Q: What are the two sequences?

A: The target is a rhodanese-like domain-containing protein from a Halobacteriales archaeon: MSKTGSITSMELNDKIEAGENVQIIDVRPEQDYISGHIPGSINLPLSHFARDISTITFEPSIVVVCAIGESSLQAIRLLNSYSAVPQETEILNLIGGYHHWIFSISPT

The starting design is a 75-residue minibinder: SRAEEDKRFAISFREDLQEYNEPDQLELFRDLLYNFLEEFAEEGEDEESEMTEEEIEELMEMYESIIERVEEKLQ

Co-folded model of the target and the binder:
Amino acid sequence: MSKTGSITSMELNDKIEAGENVQIIDVRPEQDYISGHIPGSINLPLSHFARDISTITFEPSIVVVCAIGESSLQAIRLLNSYSAVPQETEILNLIGGYHHWIFSISPT
Amino acid sequence: SRAEEDKRFAISFREDLQEYNEPDQLELFRDLLYNFLEEFAEEGEDEESEMTEEEIEELMEMYESIIERVEEKLQ
């Protein structure tokens, strides 16, 4: 059974700065991702999430991010039951999404 | 607002539906859409919800309409 929960912006930024292996999946539309995204994150837009999910190699620790931290919960529910996600995988929601993100972002 | 964002997602979902042709992809997409419907139903029972009853009803209708189209493609 995968472990689900939430993570704050400060906690996630601490993990990034510490060099921890965290797979950050950004479910925002592509244009939002290109405009600026959490460094190291990959884009899997929610509108074609189900179409493209099979292209992802999932890692043991995943954080899912959207604009405000609500729609990412629906993607997390899907990941929880998806066969390619190992049962031990930790899947966290970024609380408040990009709305609460005050740290570095990567420009396109 | 949250309701406006969920409506924009619905528009994107409806537009991208034509790119879903494989049955297993369509089934997964339907599961995702049902996750949204469950959230909207929970919001309708929550007195502290940021969304009005009208907004919730409109969202549920939009997402149910998309699910209907998905099910037509699965048939």
């Amino acid at each position: 059974m995968s472990k689900t929960g939430s993570i704050t912006s400060m906690e996630l930024n601490d993990k990034i700065e510490a060099g921890e292996n965290v797979q950050i999946i950004d479910v925002r539309p592509e244009q939002d991702y290109i405009s600026g995204h959490i460094p190291g994150s990959i884009n899997l837009p929610l509108s074609h999430f189900a179409r493209d999910i099979s292209t992802i190699t999932f890692e043991p620790s995943i954080v899912v991010v959207c604009a405000i931290g609500e729609s990412s919960l629906q993607a997390i529910r899907l990941l929880n039951s998806y066969s390619a996600v190992p049962q031990e995988t930790e899947i966290l929601n970024l609380i408040g999404g990009y709305h609460h993100w005050i740290f570095s972002i990567s420009p396109t | 607002s949250r309701a406006e964002e969920d409506k924009r997602f619905a528009i994107s979902f409806r537009e991208d539906l034509q790119e879903y042709n494989e049955p297993d992809q369509l089934e997964l997409f339907r599961d995702l859409l049902y996750n949204f419907l469950e959230e909207f139903a929970e919001e309708g029972e929550d007195e502290e919800s940021e969304m009005t009853e009208e907004e919730i009803e409109e969202l549920m209708e939009m997402y149910e309409s998309i699910i209907e189209r998905v099910e037509e493609k699965l048939q």

Q: Where do they meet?

A: The target offers a loop carrying L46, S47 and H48, helical residues A50 and R51, and a stretch from I68 to Y82. The binder covers these with its first two helices and the loop between them. All structures and binding outcomes here are computational predictions, not measurements. Each variant is compared with the reference, the best design up to that point.

Q: What does F29L+E38D+G44A do?

A: Predicted binding is greatly improved, and this becomes the reference. All three changes lie in binder helix 2. L29 only grazes target A50, as F29 did, D38 keeps the salt bridge to target R77, and position 44 has no steady contact. Binder L28 even loses its packing on target L78, so the contacts do not explain the gain.

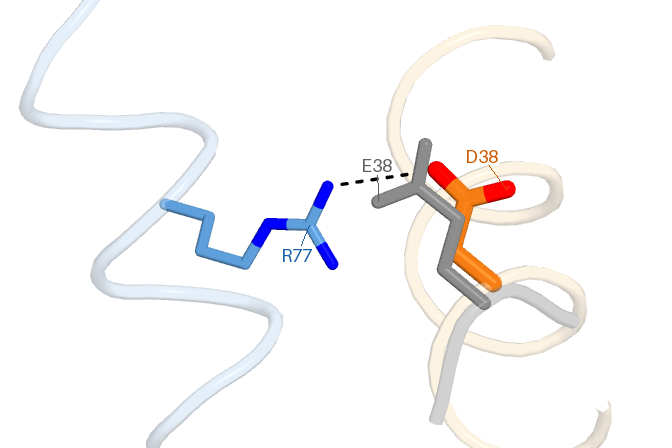
E38D beside target R77, with the old side chain gray, the new one orange and target residues blue. Each close-up shows one of several predicted models, with close polar atoms joined by dashes; only those that persist from model to model count as bonds in the text.

Q: And D6V+E19K?

A: The modelled interaction gets much weaker. In binder helix 1, E19 formed a salt bridge with target R51, whereas K19 puts a positive charge beside that arginine. Repulsion is a likely cause, though V6, which brushes target S71 just as D6 did, is not tested separately.

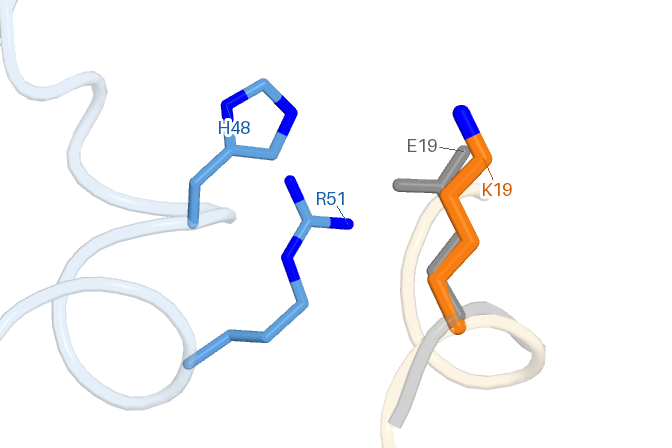
E19K with target H48 and R51.

Q: How does R2L+L28V+L32M fare?

A: Predicted binding is sharply reduced. Binder R2 packed on target I68 and paired with E70, but L2 hardly reaches I68. In helix 2, V28 trades target Y82 for L78, and M32 trades target Q74 for L78. Binder Y20, Q25 and N35 also lose hydrogen bonds to the target backbone, suggesting a disturbance that spreads across the interface.

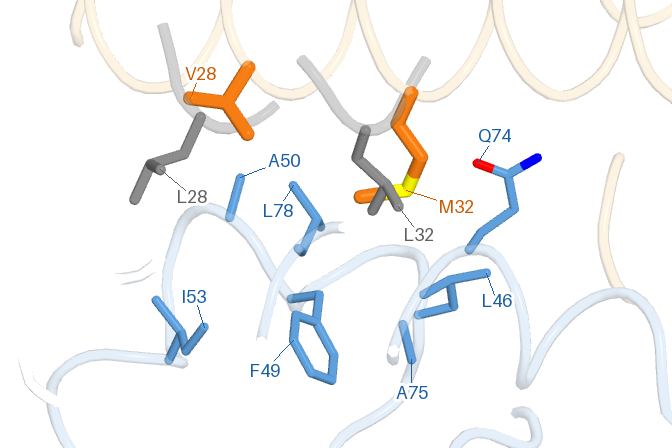
L32M and L28V near target L46, A50, Q74 and L78.

Q: What about D16A+N35F?

A: The modelled interaction gets stronger, making this the reference. A16, in helix 1, still packs on target S47 and H48 without the aspartate's hydrogen bonds, and binder E19 now bonds to H48. F35, in helix 2, gives up hydrogen bonds to target Q74 and R77 but packs on both and adds L78. Binder E39 takes over the R77 salt bridge from D38. Broader nonpolar contact may outweigh the lost bonds, but neither change is isolated.

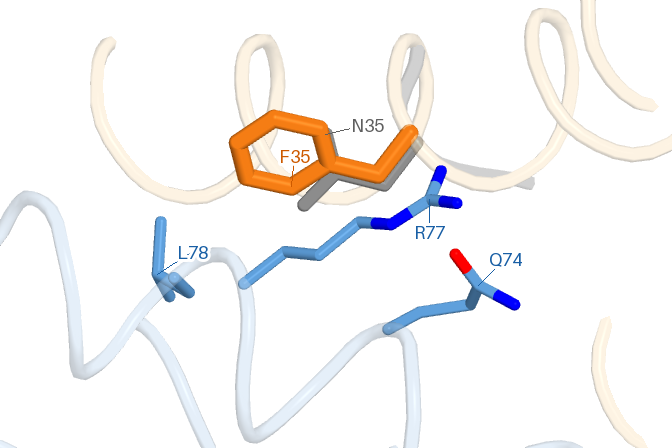
N35F against target Q74, R77 and L78.

Q: What happens with Y20M+F35L+E42Q?

A: Predicted binding is reduced. Y20, in the binder's loop, packed on target A50 and R51 and hydrogen-bonded to the backbone of S47 and R51. M20 has no ring or hydroxyl and scarcely meets the target, while binder A16 and E19 also lose contacts. L35 keeps the partners of F35, and position 42 still only skims target R77, so losing the tyrosine is the likeliest cause.

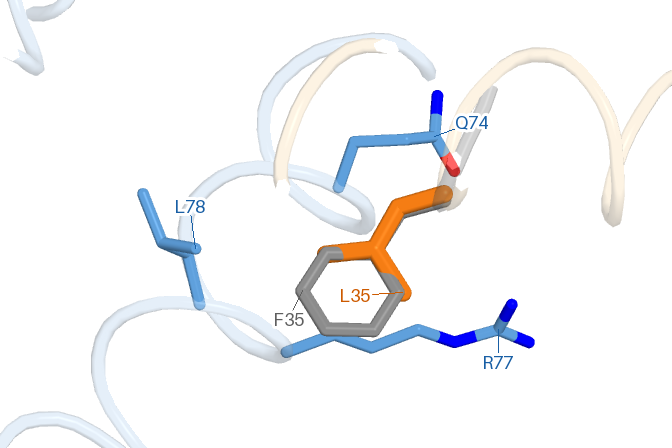
F35L with target Q74, R77 and L78.

Q: And E19D+E39S?

A: Predicted binding is improved, and both changes carry forward into the reference. The shorter D19 keeps its hydrogen bond and packing with target H48 but no longer pairs with R51. S39, in helix 2, drops the salt bridge to target R77. The contacts do not account for the gain, but those particular salt bridges appear dispensable.

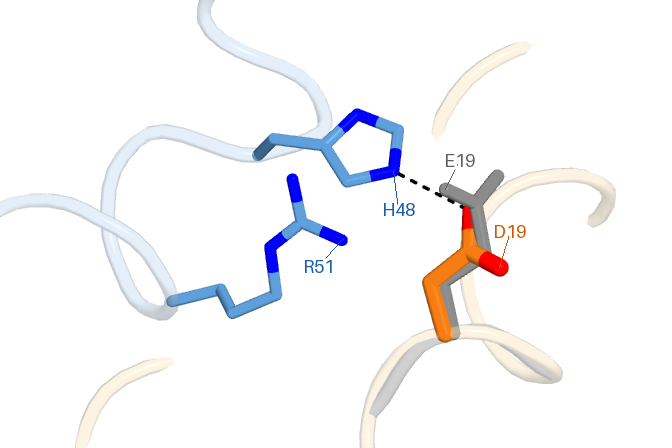
E19D beside target H48 and R51.

Q: What does S12E+E45A do?

A: Predicted binding is essentially unchanged, so the reference stays. In helix 1, S12 grazed target S47, and the longer E12 packs on target P29 with no evident benefit. Binder position 45 has no steady contact either way.

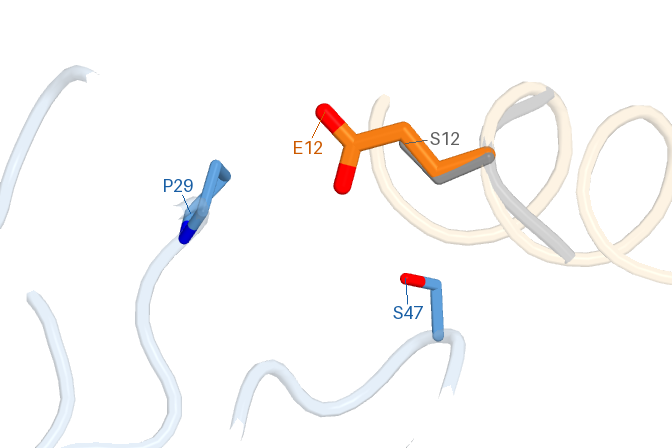
S12E with target P29 and S47.

Q: How about Q25E+E47P?

A: The modelled interaction stays about as strong. E25, in helix 2, still packs on target R51 but loses the hydrogen bond to its backbone, as might be expected when an amide becomes a carboxylate that cannot donate one. Binder position 47 lies in a loop without steady target contact.

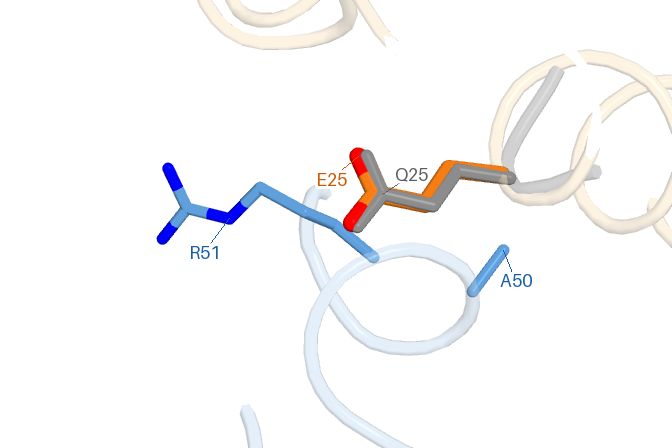
Q25E next to target A50 and R51.

Q: What comes of E5F+A16I+Y20E?

A: Predicted binding is greatly reduced, and the binder has no reliable placement, so its new contacts are unknown. In the reference, E5 packs on target I68, A16 on S47 and H48, and Y20 on A50 and R51. A branched isoleucine might crowd the target loop, and glutamate cannot supply the tyrosine's ring, but both explanations are inferences.

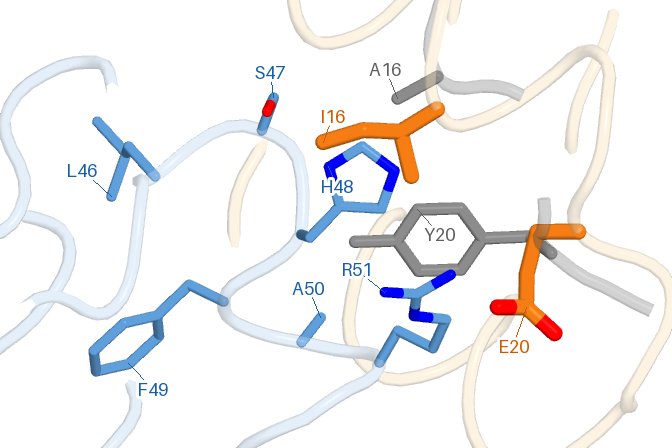
Y20E and A16I laid onto the reference's pose, near target S47, H48, A50 and R51.

Q: And Q25E+D31Q?

A: Predicted binding is about unchanged. E25 again loses the backbone bond to target R51. In helix 2, Q31 packs on target L78, which D31 hardly reached, and hydrogen-bonds to target S81. Since Q25E was also tolerated without Q31, these added contacts seem to contribute little.

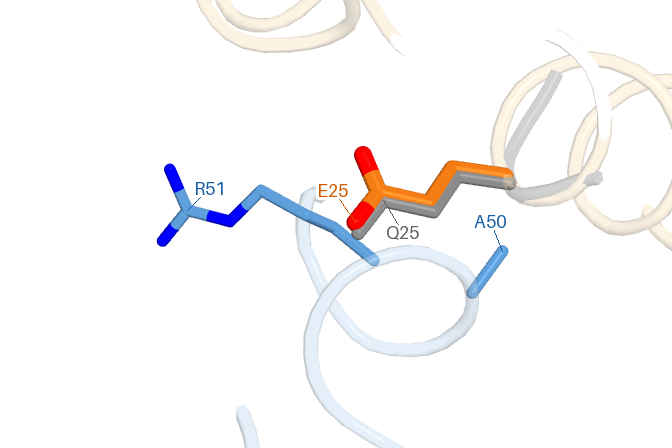
Q25E with target A50 and R51.

Q: What does F13H+A16Q+Y20H do?

A: The modelled interaction gets far weaker, with no dependable pose. Binder F13 packed on target L46 and S47, and A16 and Y20 continued that cover through H48 to R51. Altering the whole row may spoil the fit, though the blame cannot be assigned to any one change.

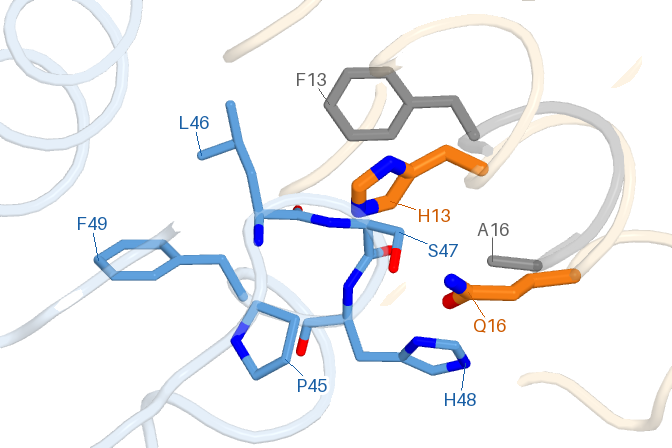
F13H and A16Q laid onto the reference's pose, beside target L46, S47 and H48.

Q: How does E4A+E5I+E53Q fare?

A: It leaves predicted binding roughly unchanged. I5, in helix 1, packs on target I68 as the glutamate did, so a more hydrophobic partner offers no apparent advantage there. Binder positions 4 and 53 make no steady contact, and binder F36 loses its packing on target S71.

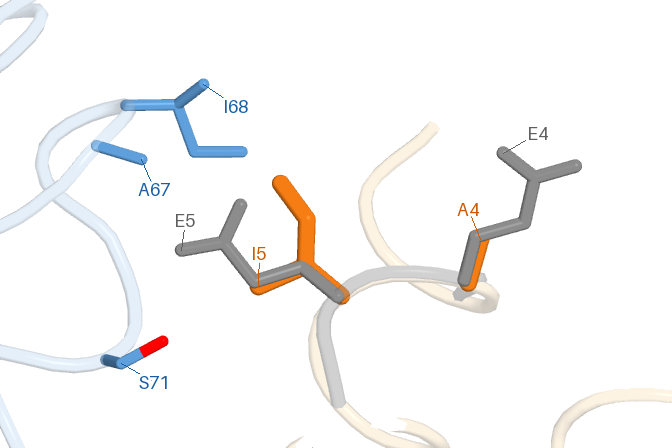
E5I and E4A near target A67, I68 and S71.

Q: What about R2K+L28Y+L32H?

A: Predicted binding is heavily reduced, and no pose can be trusted. In the reference, L28 sits on target A50 and Y82, and L32 on Q74 and L78. Bulkier, more polar rings may fit this largely nonpolar patch poorly. The arginine that paired with target E70 is replaced too, so the cause is uncertain.

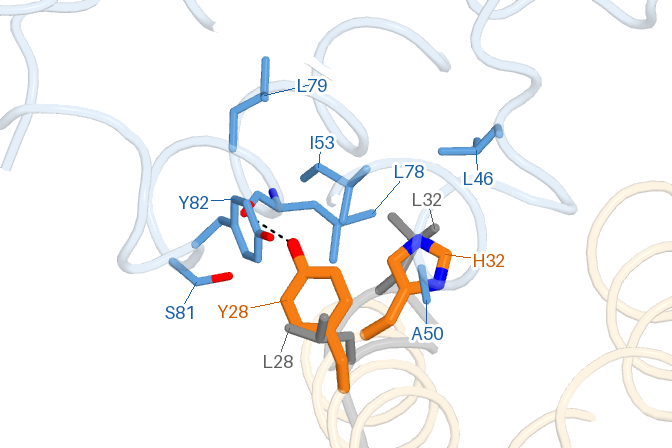
L28Y and L32H near target L46, A50, L78 and Y82.

Q: And R2K+F13R?

A: The modelled interaction gets much weaker, again without a settled pose. R13 would place a charge where phenylalanine covered hydrophobic target L46, which is plausibly costly. K2 retains a positive charge but may not reproduce the arginine's contacts with target I68 and E70.

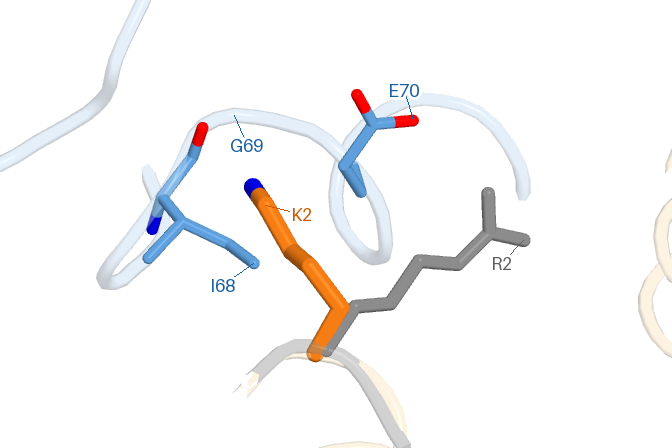
R2K laid onto the reference's pose, beside target I68, G69 and E70.

Q: What happens with F9L+F13H?

A: Predicted binding is largely unchanged. Both helix 1 residues still pack on target L46, although L9 loses target S71 and H13 loses S47. Binder R2 also loses its salt bridge to target E70. Histidine can therefore serve at position 13, which suggests that the trouble with F13H+A16Q+Y20H involved positions 16 or 20.

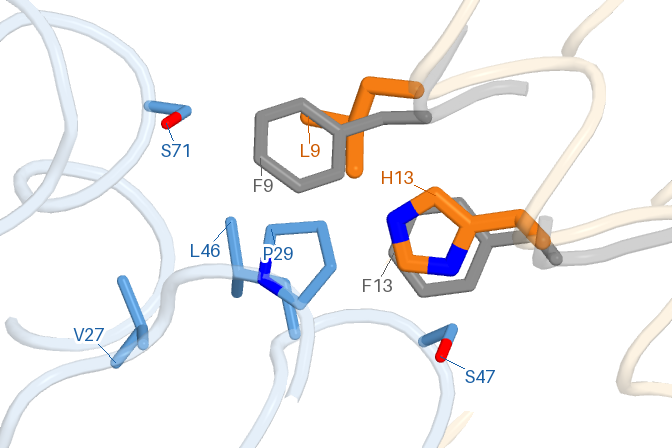
F9L and F13H with target L46, S47 and S71.

Q: How about D19Y+L29M+D31T?

A: The modelled interaction gets weaker. Y19 loses the aspartate's hydrogen bond and packing with target H48 and only grazes R51, while binder A16 also comes away from H48. M29 remains at the fringe of target A50, and T31 gains packing on target L78. Losing hold of H48 is the most plausible explanation.

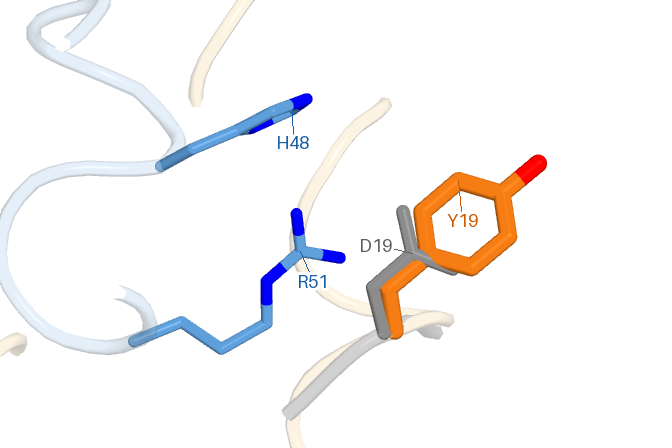
D19Y beside target H48 and R51.

Q: What does F9V+Q25Y+L28A do?

A: Predicted binding is greatly reduced, and the binder adopts a different pose. Position 9 moves from target L46 and S71 to S47. Y25 sits on target L78, S81 and Y82 instead of R51, and A28 on R77 and L78 instead of A50 and Y82. Shrinking two hydrophobic side chains while adding a ring may favor this rearrangement.

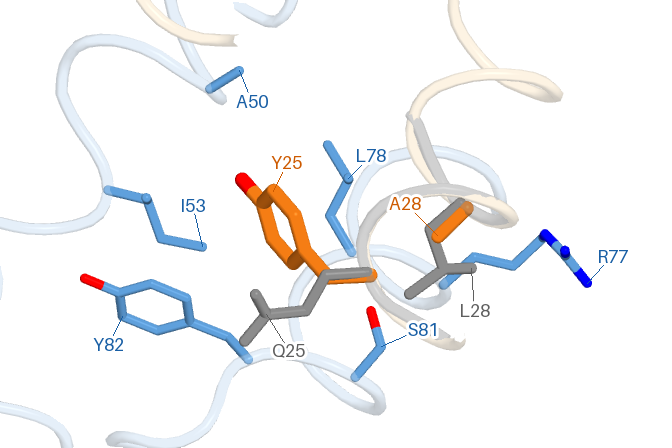
Q25Y and L28A near target R77, L78, S81 and Y82, with the old binder laid onto the new pose.

Q: Which design is best overall?

A: The one carrying D16A+E19D+F29L+N35F+E38D+E39S+G44A. Its predicted binding is greatly improved over the start, and its interface is modelled with confidence.

Its sequence is: SRAEEDKRFAISFREALQDYNEPDQLELLRDLLYFFLDSFAEEAEDEESEMTEEEIEELMEMYESIIERVEEKLQ

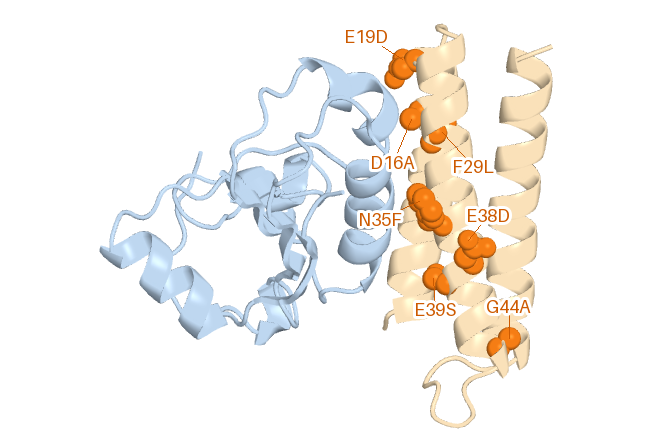
The whole final complex, with the target pale blue, the binder pale orange and side chains that differ from the start as orange spheres.

Q: What does this target want from a binder?

A: The predictions favor nonpolar cover with a few well-placed polar groups, though changes came in groups, so individual roles are inferred. Binder F9, F13 and F36 surround target L46, with leucine at 9 and histidine at 13 tolerated together. L28, L32 and F35 cover target A50, Q74, R77, L78 and Y82. Along target S47, H48 and R51, the favored pattern is a small residue at 16, an acid at 19 that bonds to H48, and tyrosine at 20. R2 is best kept against target I68 and E70, since every variant replacing it has much weaker predicted binding, although its salt bridge seems expendable. Binder positions 5, 12 and 31 allow some freedom, as does glutamate at 25.

The predictions argue against a positive charge at binder 13 or 19, a large side chain at 16, and replacing Y20 or either leucine at 28 and 32. They give little reason to add contacts at the rim or to preserve every salt bridge.